# Redesigning a Minibinder for a DUF393 Domain, Edit by Edit

The target is a DUF393 domain-containing protein from *Spartinivicinus*.

Target sequence: MDKIIIYYDAVCPSCQRDQQWFNHVIDKNKIEWCDINENKEALLKAGINPKEALTSLHIQLADGAIVNDIDAYIALLKLSPWLRVIAWVMNFKMIKHYLHIIYQKSVHERLKKSNRLP

Starting binder: GPPEEEEDLAEVTARFLRPVRNFVRRAVRRIRESPSAEEVKELIDELVEFVARLGDEFSPFMAMVAAPALIFLLLFELLYYRRRRRRRRRQ

Folding the sequences together gives this model.
Amino acid sequence: MDKIIIYYDAVCPSCQRDQQWFNHVIDKNKIEWCDINENKEALLKAGINPKEALTSLHIQLADGAIVNDIDAYIALLKLSPWLRVIAWVMNFKMIKHYLHIIYQKSVHERLKKSNRLP
Amino acid sequence: GPPEEEEDLAEVTARFLRPVRNFVRRAVRRIRESPSAEEVKELIDELVEFVARLGDEFSPFMAMVAAPALIFLLLFELLYYRRRRRRRRRQ
């Protein structure tokens, strides 16, 4: 298995826009999309908590490792030659810290708007 | 109702890049005026707010691409101008 599996929330408009951008910048042969709302057994099989899948991006690497949050974005951006430099910058601890804060604020606001806060 | 037709990616990219460019221009100008520590903190807060708005308006992907580039650029400009200020003050 040589594809990265991306666990995304298909009912979330922002997540759908992310899917469109990733499909545009990453070779589609390297990625596979899995809707967390229709594939709860696949999440459990991978060891992913369904509640955590709502609050952060989760991906399964080709070797089976599960990566989430900013680390998931880093791994995906590394697949694009042009965006790889940005992924390298994101790996700096201070930058990653602020990205995590921004990301969690954005996720919280989206879940609040859709009445899906845990 | 049915969703609106999806906008052309080139047009969305241009609408995304314009506010990023404007923010960068304003931020660099403020850094070159030798900001105090409080003014730097204010700029960081504005950056966080701006990136959050990008995520809201466009997508988390575009915000995650823009934020590290903006953070790196601003840190570089701050370090560059701090070195120049120290050199001048030695006189």
């Amino acid at each position: 298995m040589d594809k990265i599996i991306i666990y995304y929330d298909a009912v979330c408009p922002s997540c759908q826009r992310d899917q469109q951008w990733f499909n545009h910048v990453i070779d589609k042969n390297k990625i596979e999309w899995c809707d967390i709302n229709e594939n709860k057994e696949a999440l459990l099989k991978a060891g992913i908590n369904p509640k955590e899948a709502l609050t952060s991006l989760h991906i399964q690497l080709a070797d089976g490792a599960i990566v989430n949050d900013i680390d998931a974005y880093i791994a995906l951006l590394k697949l694009s030659p042009w965006l790889r430099v940005i992924a390298w910058v994101m790996n700096f601890k201070m930058i990653k810290h602020y990205l995590h804060i921004i990301y969690q604020k954005s996720v919280h606001e989206r879940l609040k708007k859709s009445n899906r806060l845990p | 109702g049915p969703p609106e037709e999806e906008e052309d990616l080139a047009e969305v990219t241009a609408r995304f890049l314009r506010p990023v460019r404007n923010f960068v221009r304003r931020a660099v100008r403020r850094i070159r005026e030798s900001p105090s520590a409080e003014e730097v903190k204010e700029l960081i807060d504005e950056l966080v707010e701006f990136v959050a708005r990008l995520g809201d308006e466009f997508s988390p992907f575009m915000a995650m691409v823009a934020a590290p580039a903006l953070i790196f650029l601003l840190l570089f400009e701050l370090l560059y101008y701090r070195r120049r200020r120290r050199r001048r003050r030695r006189q």

Every structure described here is a computer model, and every binding effect is a prediction scored from such models, not a laboratory measurement.

## 1. Phe61→Asn and Ala67→Leu

The first variant carried two edits in the binder's helix 3. Phe61 packed against the target's Asp18, Trp21, Phe22, Val25, Leu77 and Leu83, and its backbone hydrogen-bonded to Asp18. Ala67 made only marginal contact with the target's Leu99. The pair ranked worse than the starting design, which remained the incumbent. The variant could not be placed reliably on the target, so there were no new contacts to compare. A plausible reason is that Asn61 put a polar side chain where a nonpolar ring had sat among mostly nonpolar residues, though the pair does not separate the two edits.

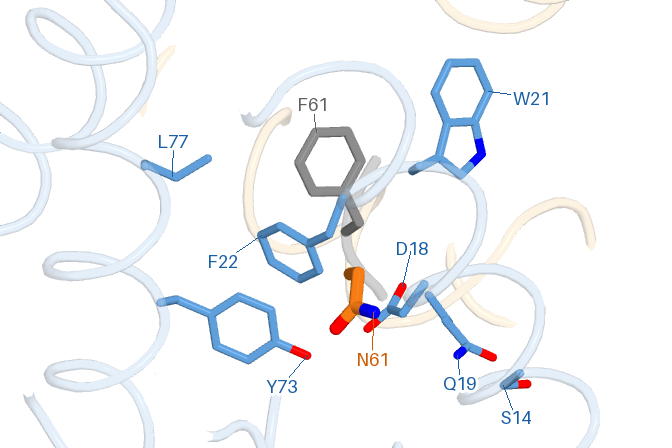
Phe61→Asn laid onto the earlier design's pose, with the old side chain in gray, the new one in orange and target residues including Trp21, Phe22 and Leu77 in blue. Dashes in these pictures mark polar contacts in a single prediction; the text follows the consensus of the predictions, so the two can differ.

## 2. Met64→Leu and Ile71→Leu

Both edits again fell in helix 3. Met64 lay against the target's Tyr73 and Leu99, while Ile71 touched the target's Ile95. Computed binding went up by a large margin, and the variant became the incumbent, carrying Leu64 and Leu71 forward. Leu64 kept both of the old contacts and added the target's Ile70, whereas Leu71 held no steady contact. The extra nonpolar contact at position 64 may have helped, but the edits were not tested apart.

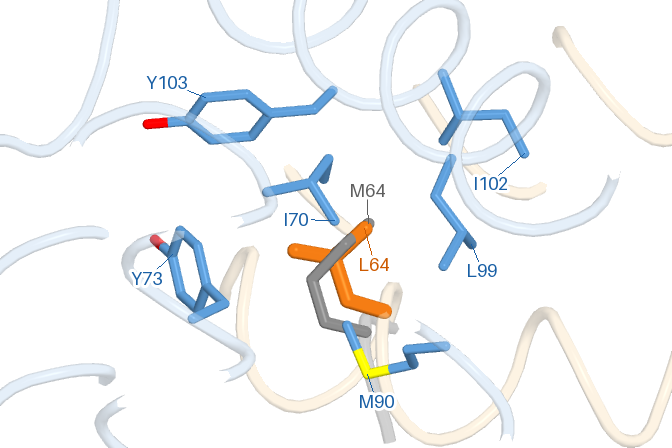
Met64→Leu near the target's Ile70, Tyr73 and Leu99.

## 3. Leu9→Phe and Phe61→Met

Leu9, in the binder's helix 1, touched the target's Gln20, Trp21 and His24. Phe61 now contacted the target's Trp21, Phe22, Leu77 and Leu83, with its backbone still bonded to Asp18. This variant was inferior by the score, and the incumbent stayed in place. Phe9 lost Gln20 but kept the other two residues. Met61 exchanged Leu83 for Tyr73 and kept its backbone bond. Such small changes do not clearly explain the drop.

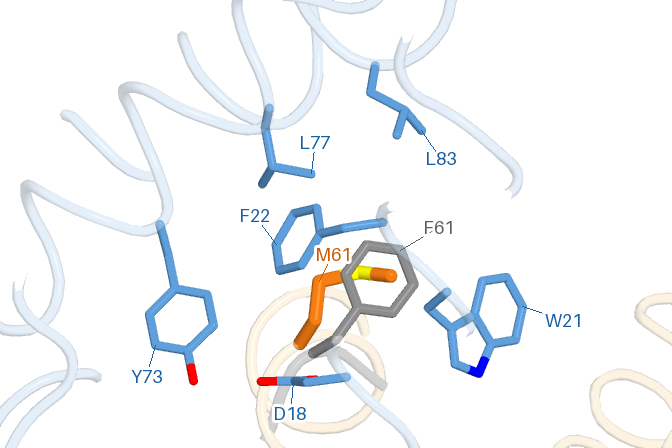
Phe61→Met beside the target's Trp21, Phe22, Tyr73 and Leu77.

## 4. Glu7→Trp

This single edit lay in the loop before helix 1. Glu7 formed a salt bridge with the target's Arg17, and its backbone hydrogen-bonded to Gln20. The edit was predicted to diminish binding severely, so Glu7 was retained. Trp7 still lay against Arg17 and Gln20, but both the salt bridge and the backbone bond were gone. The likely cost was the loss of a negative charge facing the positively charged arginine.

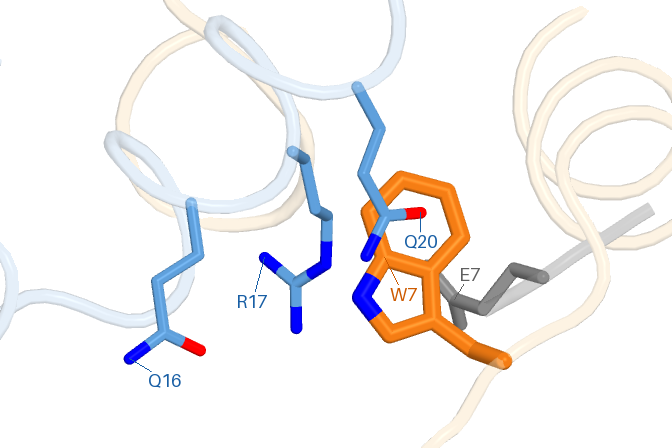
Glu7→Trp near the target's Arg17 and Gln20.

## 5. Asp56→Val

Asp56, in the binder's helix 2, formed a salt bridge with the target's Lys113, and its backbone hydrogen-bonded to Ser106. The predicted effect of replacing it was strongly positive, and Val56 joined the incumbent. The backbone bond survived the edit. The salt bridge disappeared, but the valine side chain packed against the target's Ser106, Glu109 and Arg110. It seems that this added packing was worth more to the score than the lost charge pair.

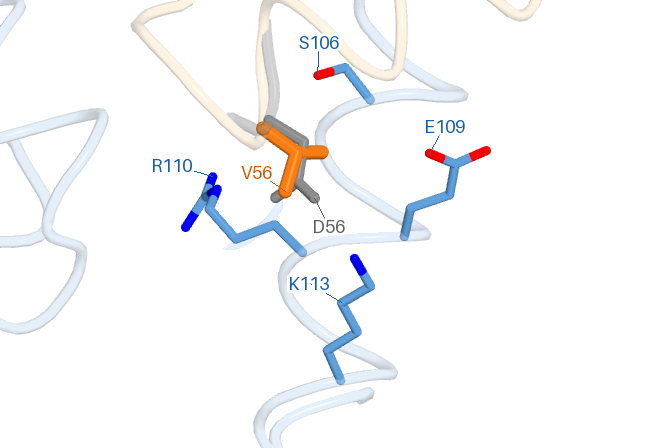
Asp56→Val near the target's Ser106, Glu109, Arg110 and Lys113.

## 6. Phe58→Tyr and Met62→Leu

Phe58, at the end of helix 2, met the target through a backbone hydrogen bond to Arg17. Met62, in helix 3, rested against the target's Trp21. Together the edits ranked worse, and neither was kept. Both positions preserved their listed contacts. The losses appeared at neighboring binder residues: Ser59 no longer packed against Arg17, and Pro60 lost Tyr73 and Tyr103. That may account for the decline, but the contacts do not show which edit was responsible.

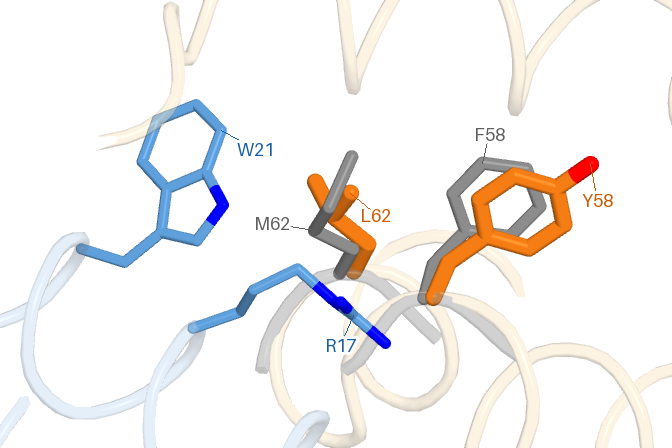
Phe58→Tyr and Met62→Leu near the target's Arg17 and Trp21.

## 7. Val51→Met and Phe61→Leu

Val51, in helix 2, touched the target's Ile102. Phe61 again contacted the target's Trp21, Phe22, Leu77 and Leu83, with its backbone bonded to Asp18. The variant ranked better than the incumbent and replaced it, so Met51 and Leu61 were carried forward. Met51 still reached Ile102. Leu61 kept the backbone bond and traded Leu83 for Tyr73, the same contacts that Met61 had made in a variant that fell short. The contact list therefore cannot explain the gain, nor can the pair assign it to either edit.

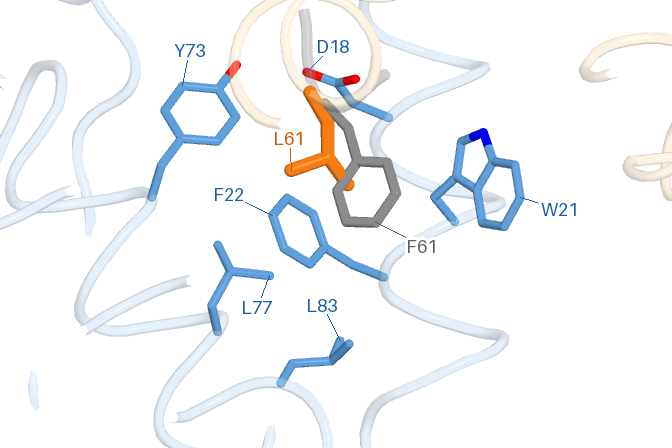
Phe61→Leu beside the target's Trp21, Phe22, Tyr73 and Leu77.

## 8. Glu6→Asp and Ala69→Ile

Glu6, in the loop before helix 1, grazed the target's Gln20. Ala69, in helix 3, had no steady contact with the target. The score hardly moved, and the incumbent was unchanged. Asp6 still only grazed Gln20, and Ile69 found no lasting partner. The result fits the contacts: Asp keeps the negative charge of Glu, and position 69 had little to gain or lose.

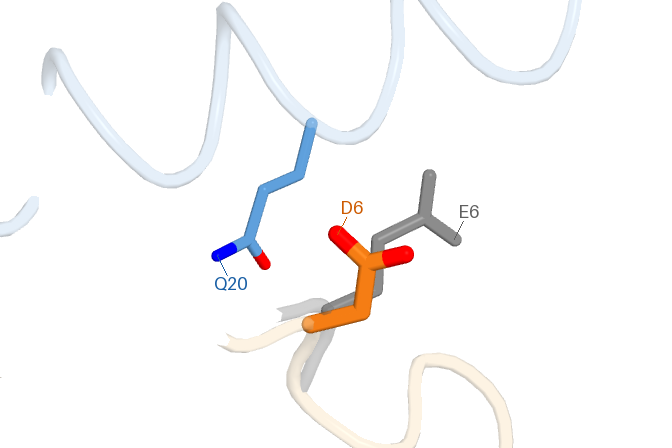
Glu6→Asp near the target's Gln20.

## 9. Glu6→Asp and Pro68→Ala

The Glu6 edit returned, now beside one at Pro68 in helix 3, which packed against the target's Ile95 and Leu99. Computed binding was about level with the incumbent, which was kept. This time Asp6 hydrogen-bonded to the target's His24. Ala68 held on to Leu99 but not Ile95, while the binder's Leu71 picked up both. That compensation may be why the smaller side chain cost so little.

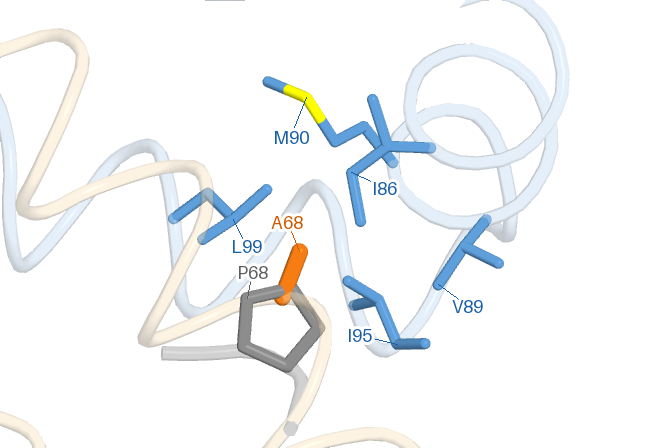
Pro68→Ala near the target's Ile95 and Leu99.

## 10. Met62→Leu

Here the helix 3 edit was tried alone, with Met62 still resting against the target's Trp21. The predicted effect was close to neutral, and methionine stayed. Leu62 kept the Trp21 contact. Elsewhere, the binder's Gly55 gained a backbone hydrogen bond to the target's Ser14, while Ser59 lost its packing against Arg17. Both side chains are nonpolar and of similar size, which probably explains why either was accepted.

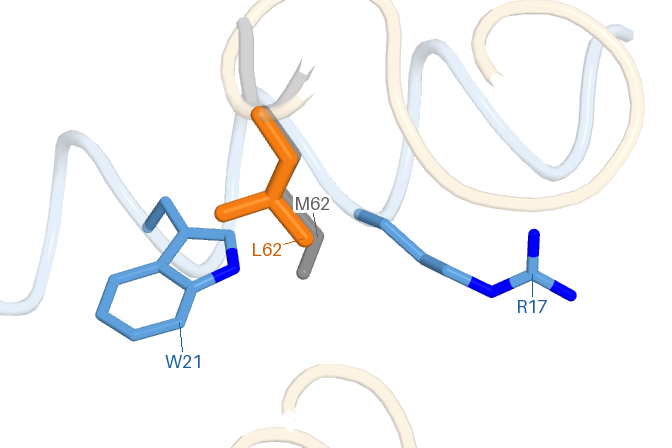
Met62→Leu near the target's Trp21.

## 11. Phe58→Tyr and Pro68→Ala

Phe58 still contributed its backbone hydrogen bond to the target's Arg17, and Pro68 its packing against Ile95 and Leu99. The variant finished roughly even with the incumbent, which did not change. Tyr58 preserved the backbone bond. Ala68 again kept only Leu99, while the binder's Leu71 gained contact with Leu99 and Leu75 with Met94. These new nonpolar contacts may have balanced the one lost at position 68.

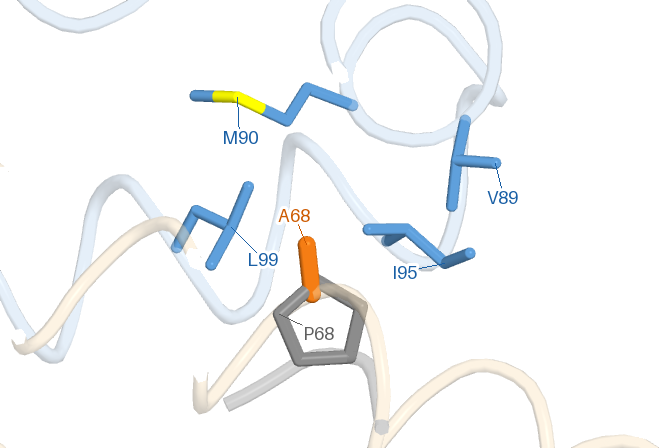
Pro68→Ala near the target's Met90, Ile95 and Leu99.

## 12. Ala69→Ile

Alone this time, the edit enlarged a helix 3 side chain that had no steady contact with the target. The variant scored about the same, so Ala69 remained. Ile69 found no steady contact either, and that absence is the simplest explanation for the flat result.

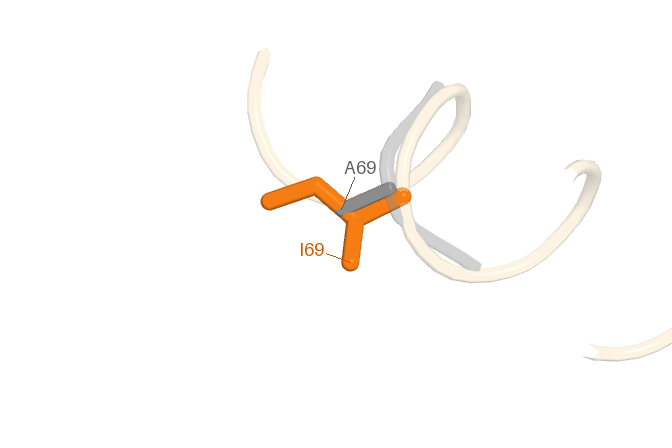
Ala69→Ile, with no target residue close enough to be drawn.

## 13. Pro68→Ala and Ala69→Ile

These neighboring helix 3 edits were now combined. Pro68 packed against the target's Ile95 and Leu99, and Ala69 had no steady contact. There was again little to separate the variant from the incumbent, which held its place. Ala68 kept Leu99, and Ile69 now touched the target's Ile86. The binder's Leu71 and Leu75 also gained nonpolar contacts, but Glu7 lost its salt bridge with Arg17. These gains and losses may have roughly canceled.

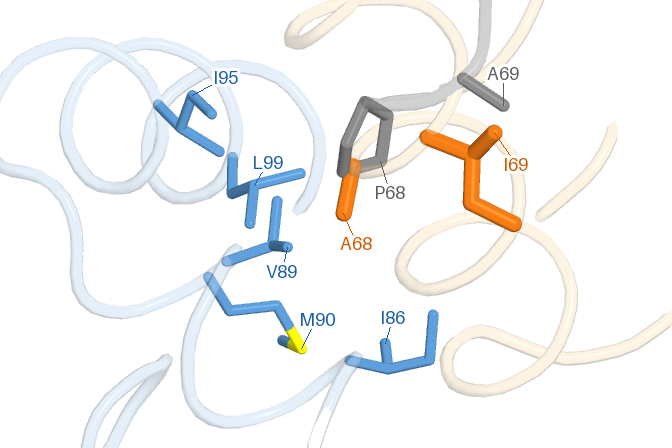
Pro68→Ala and Ala69→Ile near the target's Ile86, Ile95 and Leu99.

## 14. Val40→Leu and Glu49→Asp

Both edits were in helix 2. Val40 had no steady contact with the target, while Glu49 packed against Lys105 and formed a salt bridge with it. The predicted effect was negligible, and neither edit was adopted. Leu40 remained without a partner. Asp49 lost the packing but kept the salt bridge, so the preserved charge pairing probably limited any loss.

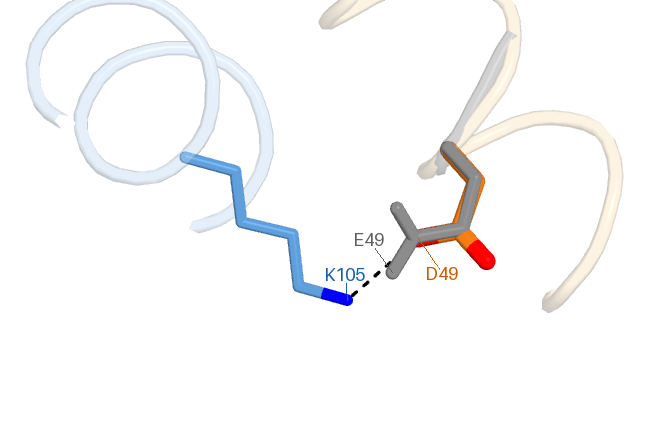
Glu49→Asp near the target's Lys105.

## 15. Val56→Trp and Leu64→Phe

Val56 packed against the target's Ser106, Glu109 and Arg110, with its backbone bonded to Ser106. Leu64 touched Ile70, Tyr73, Leu99 and Tyr103. By the score this variant was inferior, and both older residues stayed. Yet the new side chains reached further: Trp56 added Lys113, and Phe64 added Met90. Meanwhile, the binder's Pro68 lost Ile95 and Leu99. The added bulk may have disturbed the surrounding packing.

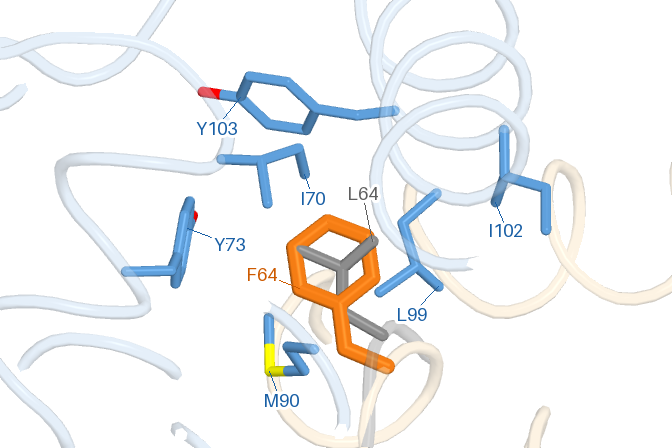
Leu64→Phe near the target's Ile70, Tyr73, Met90 and Leu99.

## 16. Pro3→Glu and Leu61→Lys

Pro3, in the loop near the binder's start, had no steady contact with the target. Leu61 packed against Trp21, Phe22, Tyr73 and Leu77, and its backbone bonded to Asp18. Computed binding went down sharply, leaving the incumbent as it was. The model gave no trustworthy placement for this variant. A likely reason is that Lys61 brought a positive charge into a largely nonpolar, aromatic setting.

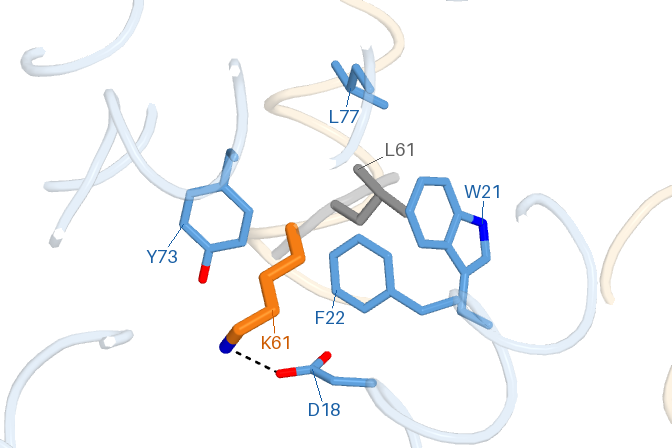
Leu61→Lys among the target's Trp21, Phe22, Tyr73 and Leu77.

## 17. Val56→Asn and Leu64→Trp

The incumbent's Val56 and Leu64 made the same contacts as before the Trp56 and Phe64 edits. This variant ranked far worse, and both residues were retained. Asn56 lost its backbone bond to Ser106 and its contact with Glu109. Trp64 kept all of leucine's contacts and added Met90, but the binder's Ile44, Ala52 and Pro68 each lost one. A polar side chain at 56 and a bulky one at 64 may both have hurt, in proportions the pair cannot reveal.

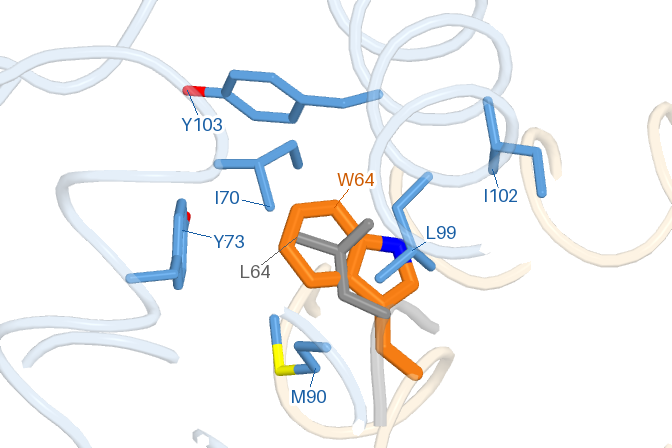
Leu64→Trp near the target's Ile70, Tyr73, Met90 and Leu99.

## 18. Leu9→Gln and Ser59→Tyr

Leu9 packed against the target's Gln20, Trp21 and His24. Ser59, in the loop between helices 2 and 3, lay against Arg17 and hydrogen-bonded to Asp18. The edits were predicted to diminish binding by a large margin, and the incumbent stood. No dependable pose emerged, so the new contacts are unknown. Gln9 replaced a nonpolar side chain with a polar one, and Tyr59 was much larger than serine; either could have contributed.

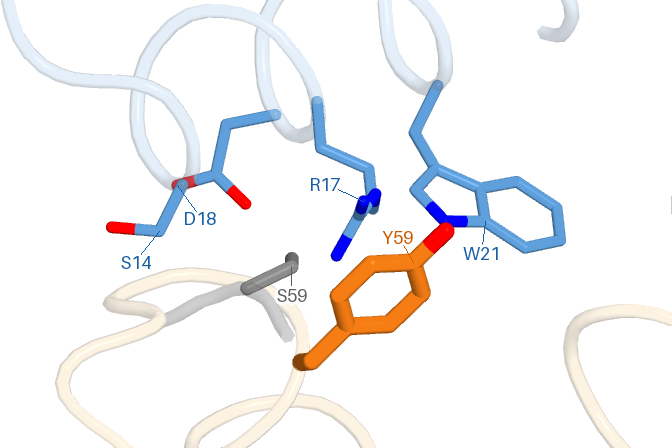
Ser59→Tyr laid onto the earlier design's pose, near the target's Arg17 and Asp18.

## The final design

The overall best was the variant that introduced Val51→Met and Phe61→Leu, which also carried Met64→Leu, Ile71→Leu and Asp56→Val. It ranked far better than the starting design, with a confidently modeled interface.

Final binder: GPPEEEEDLAEVTARFLRPVRNFVRRAVRRIRESPSAEEVKELIDELVEFMARLGVEFSPLMALVAAPALLFLLLFELLYYRRRRRRRRRQ

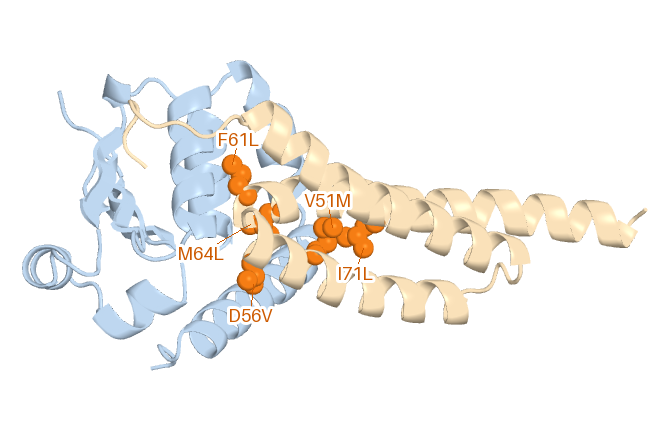
The whole final complex, with the target in pale blue, the binder in pale orange and the side chains that differ from the start as orange spheres.

## What this target wants from a binder

The predictions favored a nonpolar helix 3 face. Position 61 sits among the target's Trp21, Phe22, Tyr73 and Leu77. Leucine was in the best design there, while variants with asparagine or lysine fell behind, the latter badly. Position 64 also appeared to suit leucine, since variants with phenylalanine or tryptophan lost ground despite added contacts. All these edits came in pairs, so the lessons remain tentative.

The clearest evidence came from single edits. At position 56, valine far outranked aspartate beside the target's Ser106, Glu109 and Arg110. At position 7, glutamate was strongly favored over tryptophan opposite Arg17. Leu9 and Ser59 are sensible residues to keep, although their replacements were never tested alone.

Other positions were more forgiving. Met62 and Ala69 could change to leucine and isoleucine with little predicted effect, and Pro68→Ala was tolerated in every pair tried. The predictions favor keeping nonpolar side chains of moderate size at 61 and 64, preserving the negative charge at 7, and avoiding the assumption that a larger side chain or a longer contact list means better binding.